Designing a minibinder for a TerB family protein

The target was a TerB family tellurite resistance protein from Reichenbachiella.

Target sequence: MTTKPDEITLNVFGKILYALAMADGEVQQEELDELERIVQEDEWAKEIKLSFDSAMELDMDPQIVFFKNVRIFQTLSRDEHMPFFLDLMRRVAEAYDGIVPEEHDLILKFSGKVPGEYLVEMD

Starting minibinder: MTEEEIIKLLRKIIKAFFNSDDDKLAAIVKELQDNGVSLEEIIEFFRKNLGMDGSVVAIFLERNFIRQ

Predicted complex (target, then binder):
């Protein structure tokens, strides 16, 4: 990682991560705990967590929020940051009982908005 | 209209924006305007008070309402 993503990109990803965590109908404590650990490891995750928490507090619709923010993200994202974002999605999705099919599907939909090498790696 | 009342409506705008509820977003903007809060004041409140969510909504409002 060479440069920090801009704060708008981090905010947009936080909403996407919220939608991923909501894939089975609720955010699990294990997912919240994993996100807190990520914040302790990477300062980049601070805005991601603030954005995630806002979506949860306001009870945003996860399906609508995912689609809207993925479209914004693809206009903002840089290829050099994609490994960071995909790793965060995997860690949160795995935190509770492994990656379930709904989460796997969302990760594929997210990664399908970037160059094809990431799609192959996520399968 | 008090600052507290304004912020409460702005949080509802944030939810409406991210839920893509354009009709509700427009209705709340109109409610603020009917109570004497101009669109430019609404945008400034978002920039200053509601973190990055507010900044994102402020950009949206500038592009879609002020650009004529």
């Amino acid at each position: 990682m060479t440069t920090k993503p801009d704060e708008i990109t981090l905010n947009v990803f936080g909403k996407i991560l919220y939608a991923l965590a909501m894939a089975d109908g609720e955010v699990q404590q294990e997912e919240l705990d994993e996100l807190e650990r990520i914040v302790q490891e990477d300062e980049w995750a601070k805005e991601i967590k603030l954005s995630f928490d806002s979506a949860m507090e306001l009870d945003m619709d996860p399906q609508i929020v995912f689609f809207k923010n993925v479209r914004i993200f693809q206009t903002l994202s840089r290829d050099e940051h994609m490994p960071f974002f995909l790793d965060l999605m995997r860690r949160v999705a795995e935190a509770y009982d492994g990656i379930v099919p709904e989460e796997h599907d969302l990760i594929l939909k997210f990664s399908g908005k970037v160059p094809g090498e990431y799609l192959v790696e996520m399968d | 209209m008090t600052e507290e009342e304004i912020i409460k409506l702005l949080r509802k705008i944030i939810k409406a924006f991210f839920n893509s509820d354009d009709d509700k977003l427009a209705a709340i903007v109109k409610e603020l305007q009917d109570n004497g809060v101009s669109l430019e004041e609404i945008i400034e409140f978002f920039r200053k008070n509601l973190g990055m969510d507010g900044s994102v909504v402020a950009i949206f409002l500038e592009r879609n309402f002020i650009r004529q």

Every structure and every change in binding described here was computed by a model, and none was measured.

We began with F18W and N19F, neighbours in the binder's first helix. F18 had rested against target K15, M60 and N69, while N19 had hydrogen-bonded to the backbone of target D61. Computed binding went down sharply, and the mutant could not be placed on the target with confidence. Two larger rings side by side may have been too much to fit, and phenylalanine had no side-chain group to make asparagine's hydrogen bond.

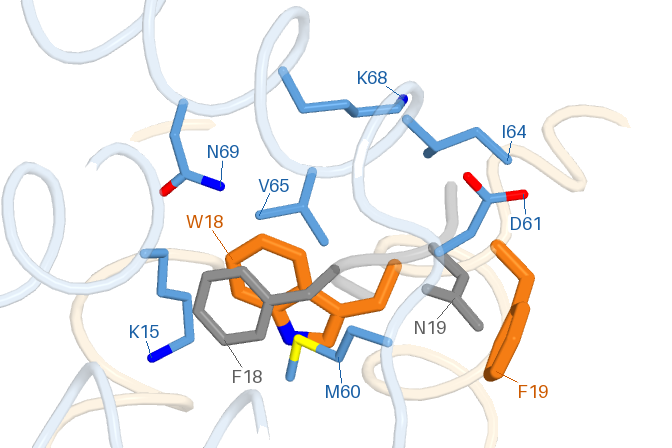
Binder edits F18W and N19F near target K15, M60, D61 and N69, with old side chains gray, new ones orange and target residues blue. Here and below, any dashes link polar atoms that lie close in one sampled model; the description keeps to bonds found in a majority of the models.

Next came S20R and D53E. Binder S20, in a loop, had hydrogen-bonded to target K68. Binder D53, in the fourth helix, had formed hydrogen bonds with target N11 and S54 and a salt bridge with target K15. The pair was predicted to destabilize the complex severely, leaving no reliable pose. Both replacements were longer, so their polar groups may have overshot their partners.

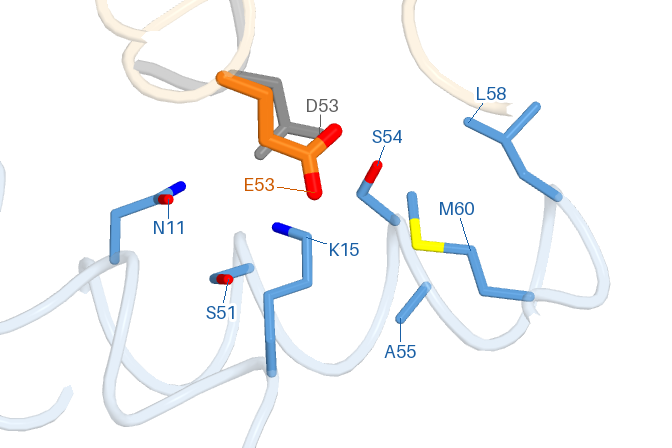
Binder D53E, overlaid on the earlier pose, with target N11, K15 and S54.

The third mutant combined E44R in helix three with S55V in helix four. Neither original residue had kept in steady touch with the target. The modelled interface improved, and this became the current lead, with both edits carried forward. The new residues made no lasting contact either, so contacts did not explain the gain. A change in overall charge or in the binder's own packing was possible.

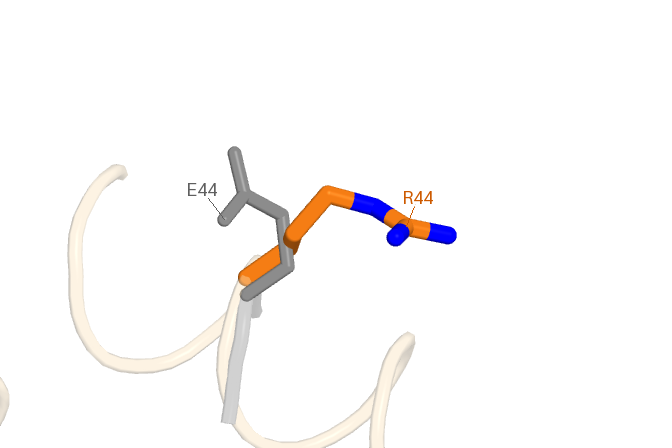
Binder E44R, with no target residue close enough to be drawn.

On that background came F17W and I59R. Binder F17, in helix one, had leaned on target K68 and hydrogen-bonded to it through its own backbone. I59, in helix four, had only grazed target I8. Computed binding stayed about level, and neither edit was kept. W17 preserved the hold on target K68 and reached I72, and R59 settled against target I8, but binder I14 lost contact with target L58. Gains and losses may have cancelled.

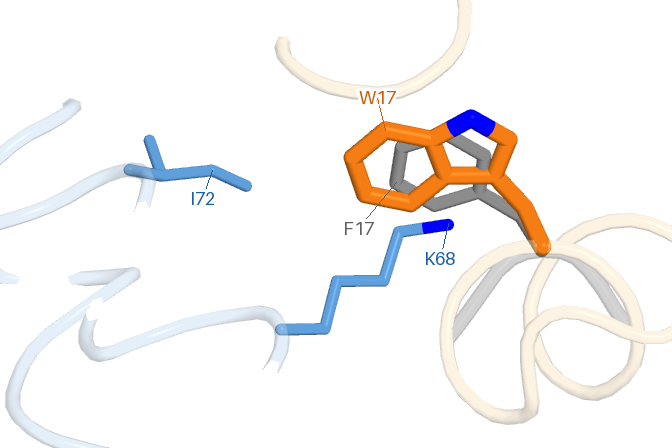
Binder F17W beside target K68 and I72.

I14K and N19I both altered helix one, where I14 had lain against target L58 and N19 had bonded to the backbone of target D61. The modelled interface deteriorated badly, and no trustworthy arrangement emerged. A charged lysine was probably a poor partner for leucine, and isoleucine's side chain could not supply a hydrogen bond.

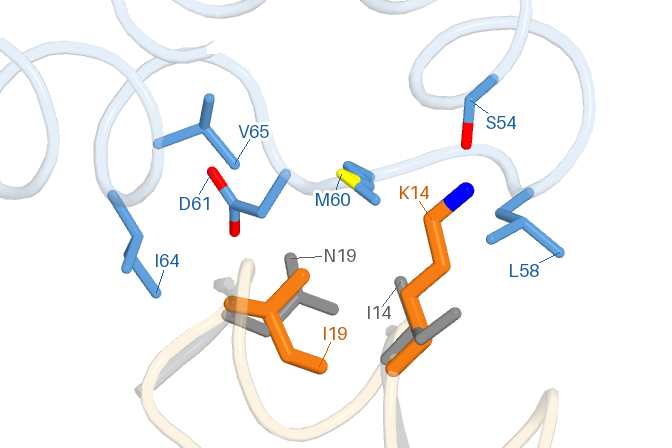
Binder N19I and I14K, laid onto the earlier pose, near target L58, M60 and D61.

Then we had F17D with F18Y. The ring of F17 had covered target K68, and that of F18 had met target K15, M60 and N69. Computed binding fell steeply, without a dependable pose to inspect. Aspartate might have seemed a natural partner for lysine, but lysine also has a long hydrocarbon stem, which a ring may have suited better. Tyrosine's added hydroxyl may also have been hard to accommodate.

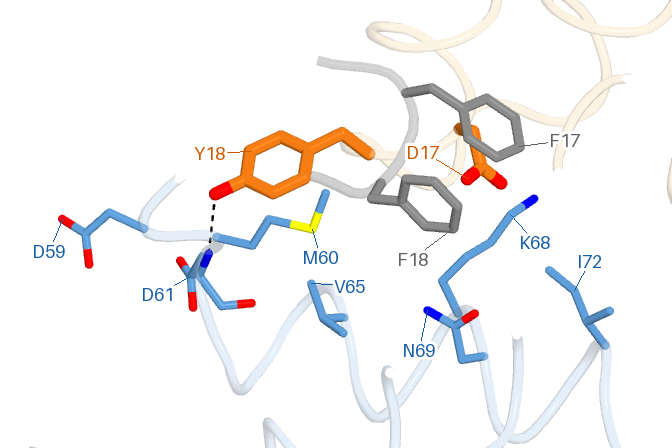
Binder F18Y and F17D with target M60, K68, N69 and I72.

The following mutant carried K15G and M52F. The binder's K15, in helix one, had touched target L58 and hydrogen-bonded to its backbone. M52, in helix four, had nestled among target E7, I8, N11 and E47. These edits were predicted to destabilize the complex greatly, and the binder's position became uncertain. Glycine removed a side chain and may have loosened the helix, while a rigid ring may not have fitted where flexible methionine had.

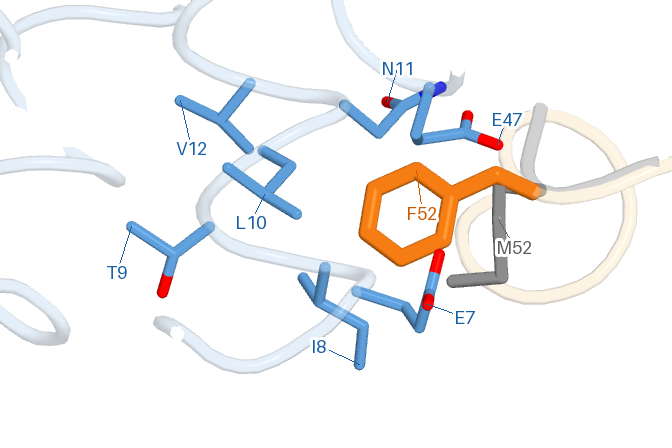
Binder M52F, superimposed on the earlier pose, among target E7, I8, N11 and E47.

K15F and N19V replaced the binder residues that had hydrogen-bonded to the target backbone at L58 and D61, respectively. Computed binding went down by a wide margin. No convincing pose was found, but neither new side chain could form a hydrogen bond, so polar groups on the target's backbone may have been left without partners.

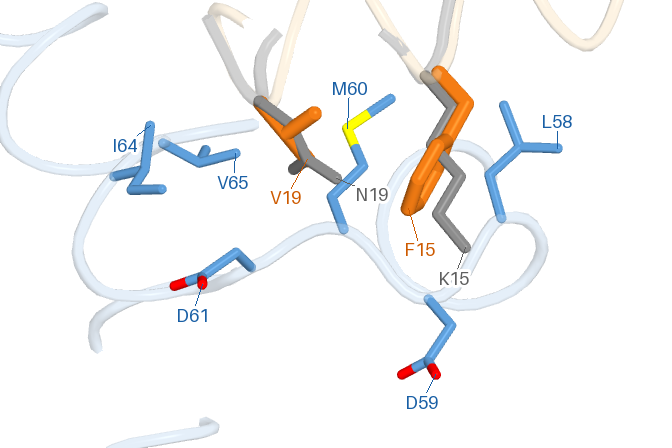
Binder N19V and K15F, overlaid on the earlier pose, along target L58 through D61.

The ninth mutant paired F17W with V56I. F17 had held target K68 by packing and a backbone hydrogen bond, while V56, in helix four, had only brushed target I8 and N11. Computed binding went up, and both edits joined E44R and S55V in the current lead. W17 kept the same contacts, and I56 now sat firmly against target I8 and N11. Isoleucine's extra carbon plausibly filled a small gap, although neither edit was tested alone.

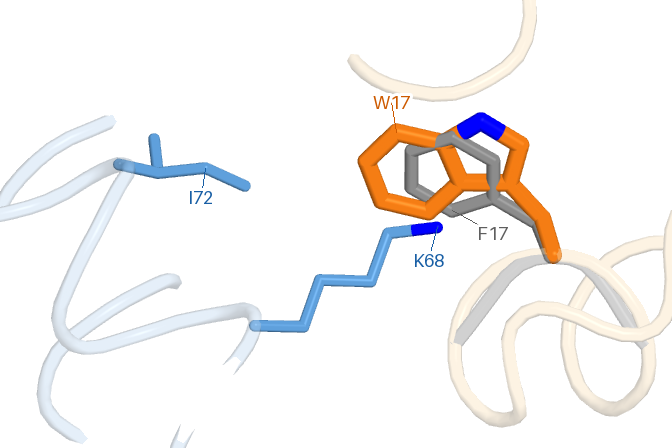
Binder F17W with target K68 and I72.

From there we tried K12R and F18W. Binder K12, in helix one, had no regular partner on the target, whereas F18 had sat against target K15, M60 and N69. The modelled interface deteriorated. R12 remained unengaged, and W18 touched target K15, M60 and V65 and hydrogen-bonded to N69. Those contacts looked reasonable and gave no clear explanation for the loss.

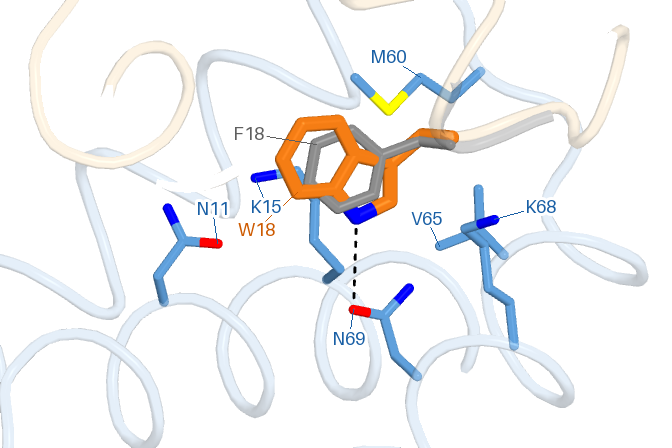
Binder F18W among target K15, M60, V65 and N69.

F18W appeared again with R11K. R11, in helix one, had lain along target L58, and F18 had occupied its site by target K15, M60 and N69. This mutant was predicted to destabilize the complex. K11 only skimmed target E57 and L58, and W18 repeated its contacts from the previous mutant. Two losses sharing tryptophan suggested that phenylalanine fitted this site better, despite the new hydrogen bond.

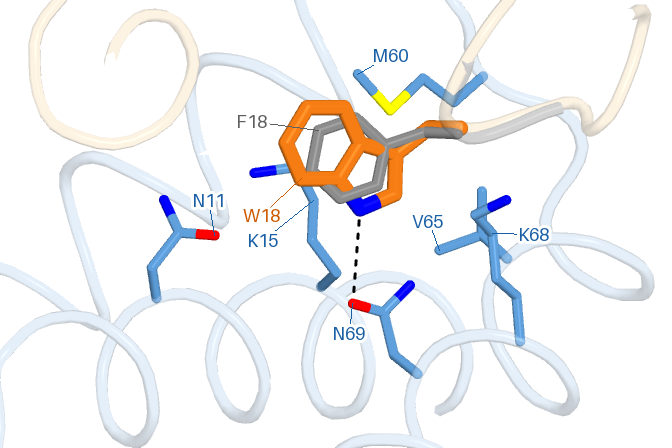
Binder F18W facing target K15, M60, V65 and N69.

R11K was then combined with I56P. R11 had rested on target L58, and I56 on target I8 and N11. Computed binding dropped a long way. K11 had no steady contact, and P56 merely grazed target N11, although binder V55 now reached target I8. Proline was the likelier culprit, since it gave up isoleucine's packing and tends to disrupt helices.

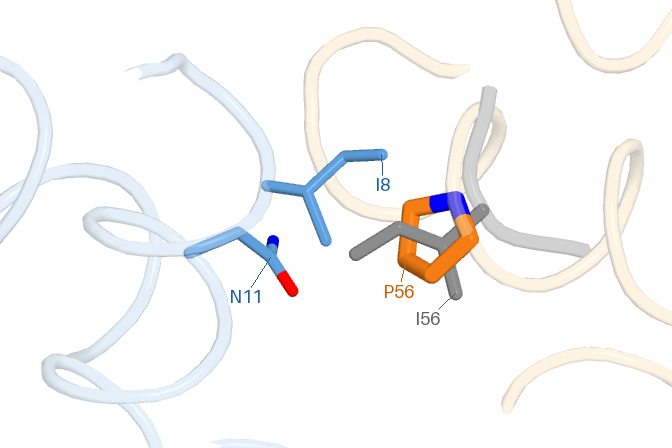
Binder I56P opposite target I8 and N11.

N19D and M52K introduced two charges. N19 had bonded to the backbone of target D61, and M52 had fitted among target E7, I8, N11 and E47. The modelled interface deteriorated greatly. Yet D19 kept the backbone bond, K52 formed a salt bridge with target E7, and binder K15 gained a hydrogen bond to the backbone of target D59. K52 no longer touched target I8, however. That lost packing, or the cost of drawing charges out of water, may have outweighed the new bonds.

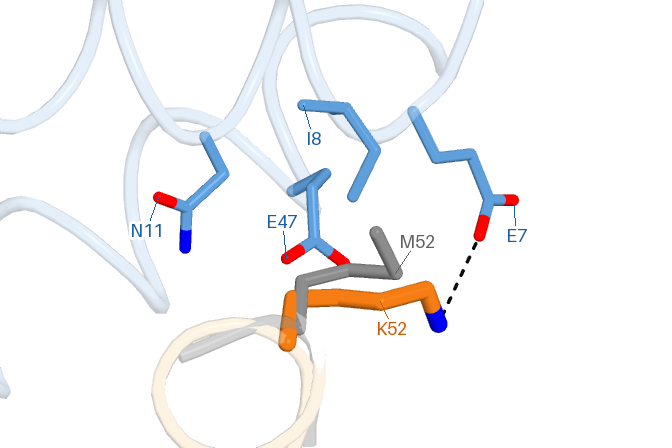
Binder M52K with target E7, I8, N11 and E47.

Another mutant joined I14F to D53E. I14 had contacted target L58, and D53 had linked target N11, S54 and K15 through polar bonds. The edits were predicted to destabilize the complex strongly, and the binder found no well-defined placement. Both side chains grew, so crowding at either site was a plausible cause.

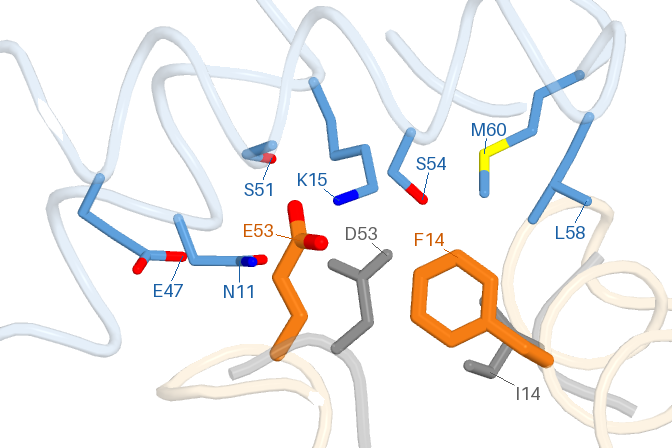
Binder D53E and I14F, laid onto the earlier pose, with target N11, K15, S54 and L58.

R11Y and I14F put aromatic rings at two binder positions that had both leaned on target L58. Computed binding went down heavily, with no pose firm enough to interpret. These positions lay about a helical turn apart, and the two rings may have competed for room around the same leucine.

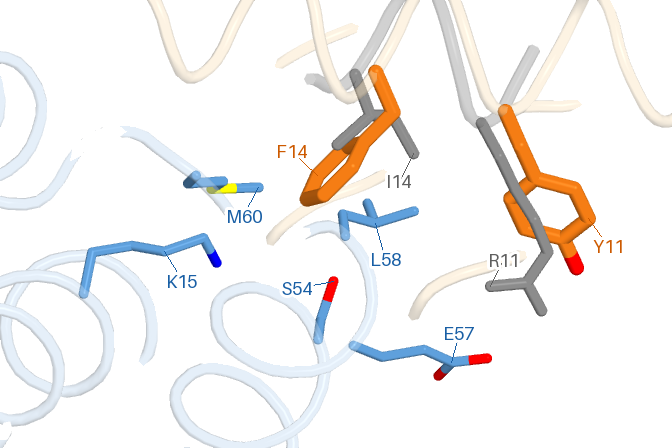
Binder I14F and R11Y, superimposed on the earlier pose, near target S54, E57 and L58.

We next saw F18W with N19M. F18 had met target K15, M60 and N69, beside N19's bond to the backbone of target D61. The result was a large deterioration in the modelled interface. W18 touched target K15 and M60 and hydrogen-bonded to N69, while M19 lay against target M60, D61 and I64 without the backbone bond. The loss exceeded those of the F18W mutants that kept N19, suggesting that nonpolar contact was a poor substitute for asparagine.

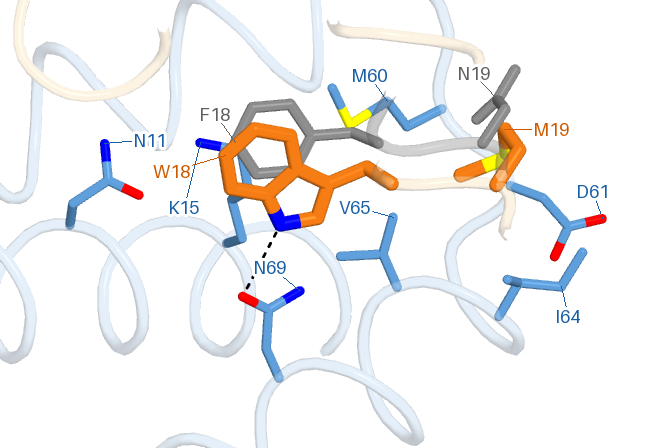
Binder F18W and N19M beside target K15, M60, D61, I64 and N69.

K15L came with W17F, which restored the starting residue at that position. Binder K15 had packed against and hydrogen-bonded to target L58, and W17 had done likewise with target K68. Computed binding went far down. The binder shifted, leaving L15 without a steady partner and F17 against target R71, with a backbone hydrogen bond to it. Since phenylalanine had supported the original pose earlier, losing the lysine seemed the more likely cause.

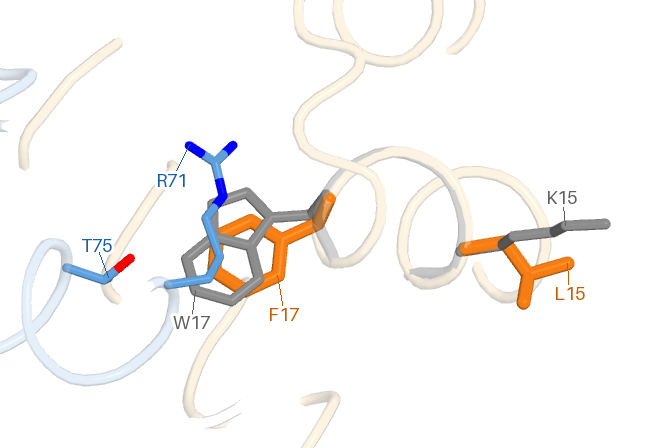
Binder W17F and K15L, with the old binder laid onto the new pose, near target R71 and T75.

In the mutant carrying R11W and D53E, the old arginine had touched target L58, and the old aspartate had bonded to target N11, S54 and K15. The prediction was a severely destabilized complex. W11 still met target L58, and E53 retained the polar bonds while pressing on target N11 and K15. Elsewhere, binder I14 lost target L58 and binder M52 lost target E47. The larger side chains may have kept their own contacts at their neighbours' expense.

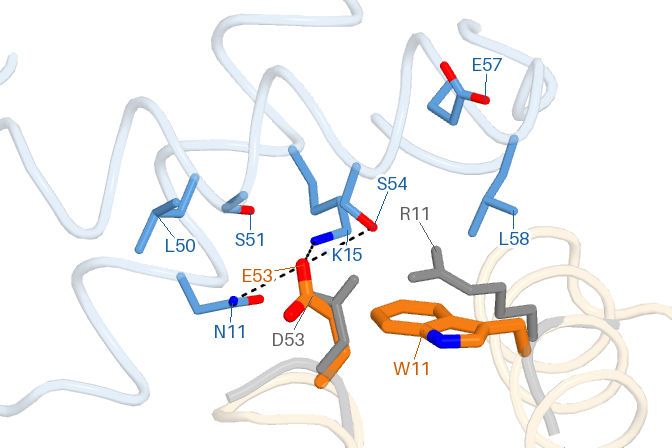
Binder D53E and R11W with target N11, K15, S54 and L58.

R11N and M52Q placed amides where R11 had lain on target L58 and M52 had spanned target E7, I8, N11 and E47. The modelled interface deteriorated sharply. The binder's new N11 hardly reached target L58, and Q52 kept only target N11. Asparagine was probably too short for its site, and glutamine too polar to reproduce methionine's packing.

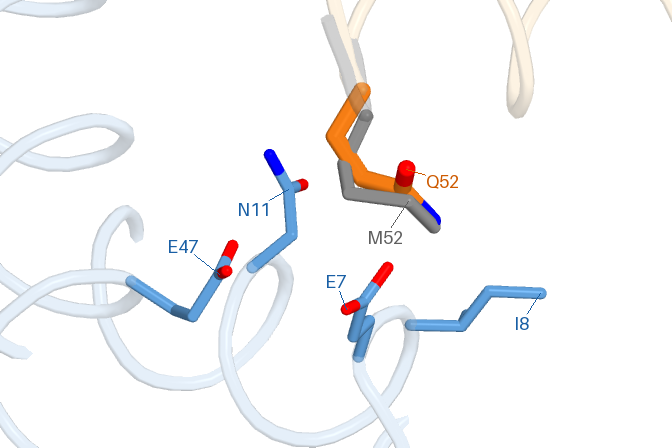
Binder M52Q near target E7, I8, N11 and E47.

The best design overall was the ninth mutant, carrying F17W, E44R, S55V and V56I. Its computed binding was far above that of the start, and its interface was predicted with confidence.

Final minibinder: MTEEEIIKLLRKIIKAWFNSDDDKLAAIVKELQDNGVSLEEIIRFFRKNLGMDGVIVAIFLERNFIRQ

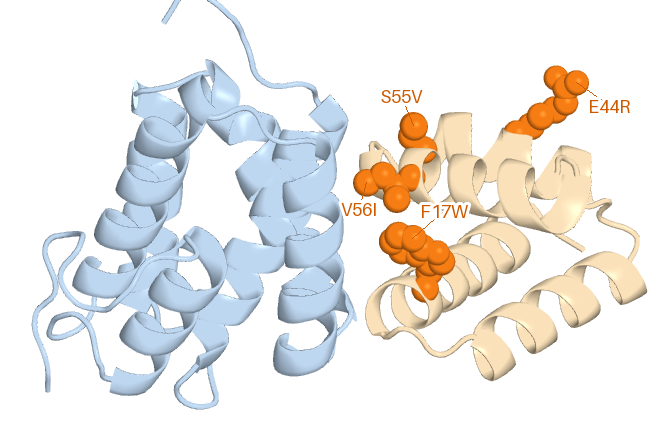
The whole final complex, with the target pale blue, the binder pale orange and side chains that differ from the start as orange spheres.

So what did this target want from a binder? Along the binder's first helix, the predictions favored R11, I14 and K15 gathered around target L58: two long, flexible side chains and a compact nonpolar one, with the lysine also bonding to the target backbone. They favored an aromatic ring at binder position 17 against target K68, which also took a hydrogen bond from binder S20. Between those, they preferred phenylalanine at 18, facing target K15, M60 and N69, and a neutral asparagine at 19 for the backbone of target D61.

On the fourth helix, the predictions favored flexible methionine at 52, short and acidic aspartate at 53 for target N11, K15 and S54, and isoleucine at 56 against target I8 and N11. Binder R44 and V55 were favored as a pair, without steady target contact in the best design.

Because edits always came in pairs, these single-position preferences remained inferences. The things to avoid appeared to be extra bulk at binder positions 14, 18 and 53, polar replacements at 52, nonpolar replacements for binder K15 or N19, and glycine or proline in the contact helices. An added hydrogen bond or salt bridge was no assurance that computed binding would go up.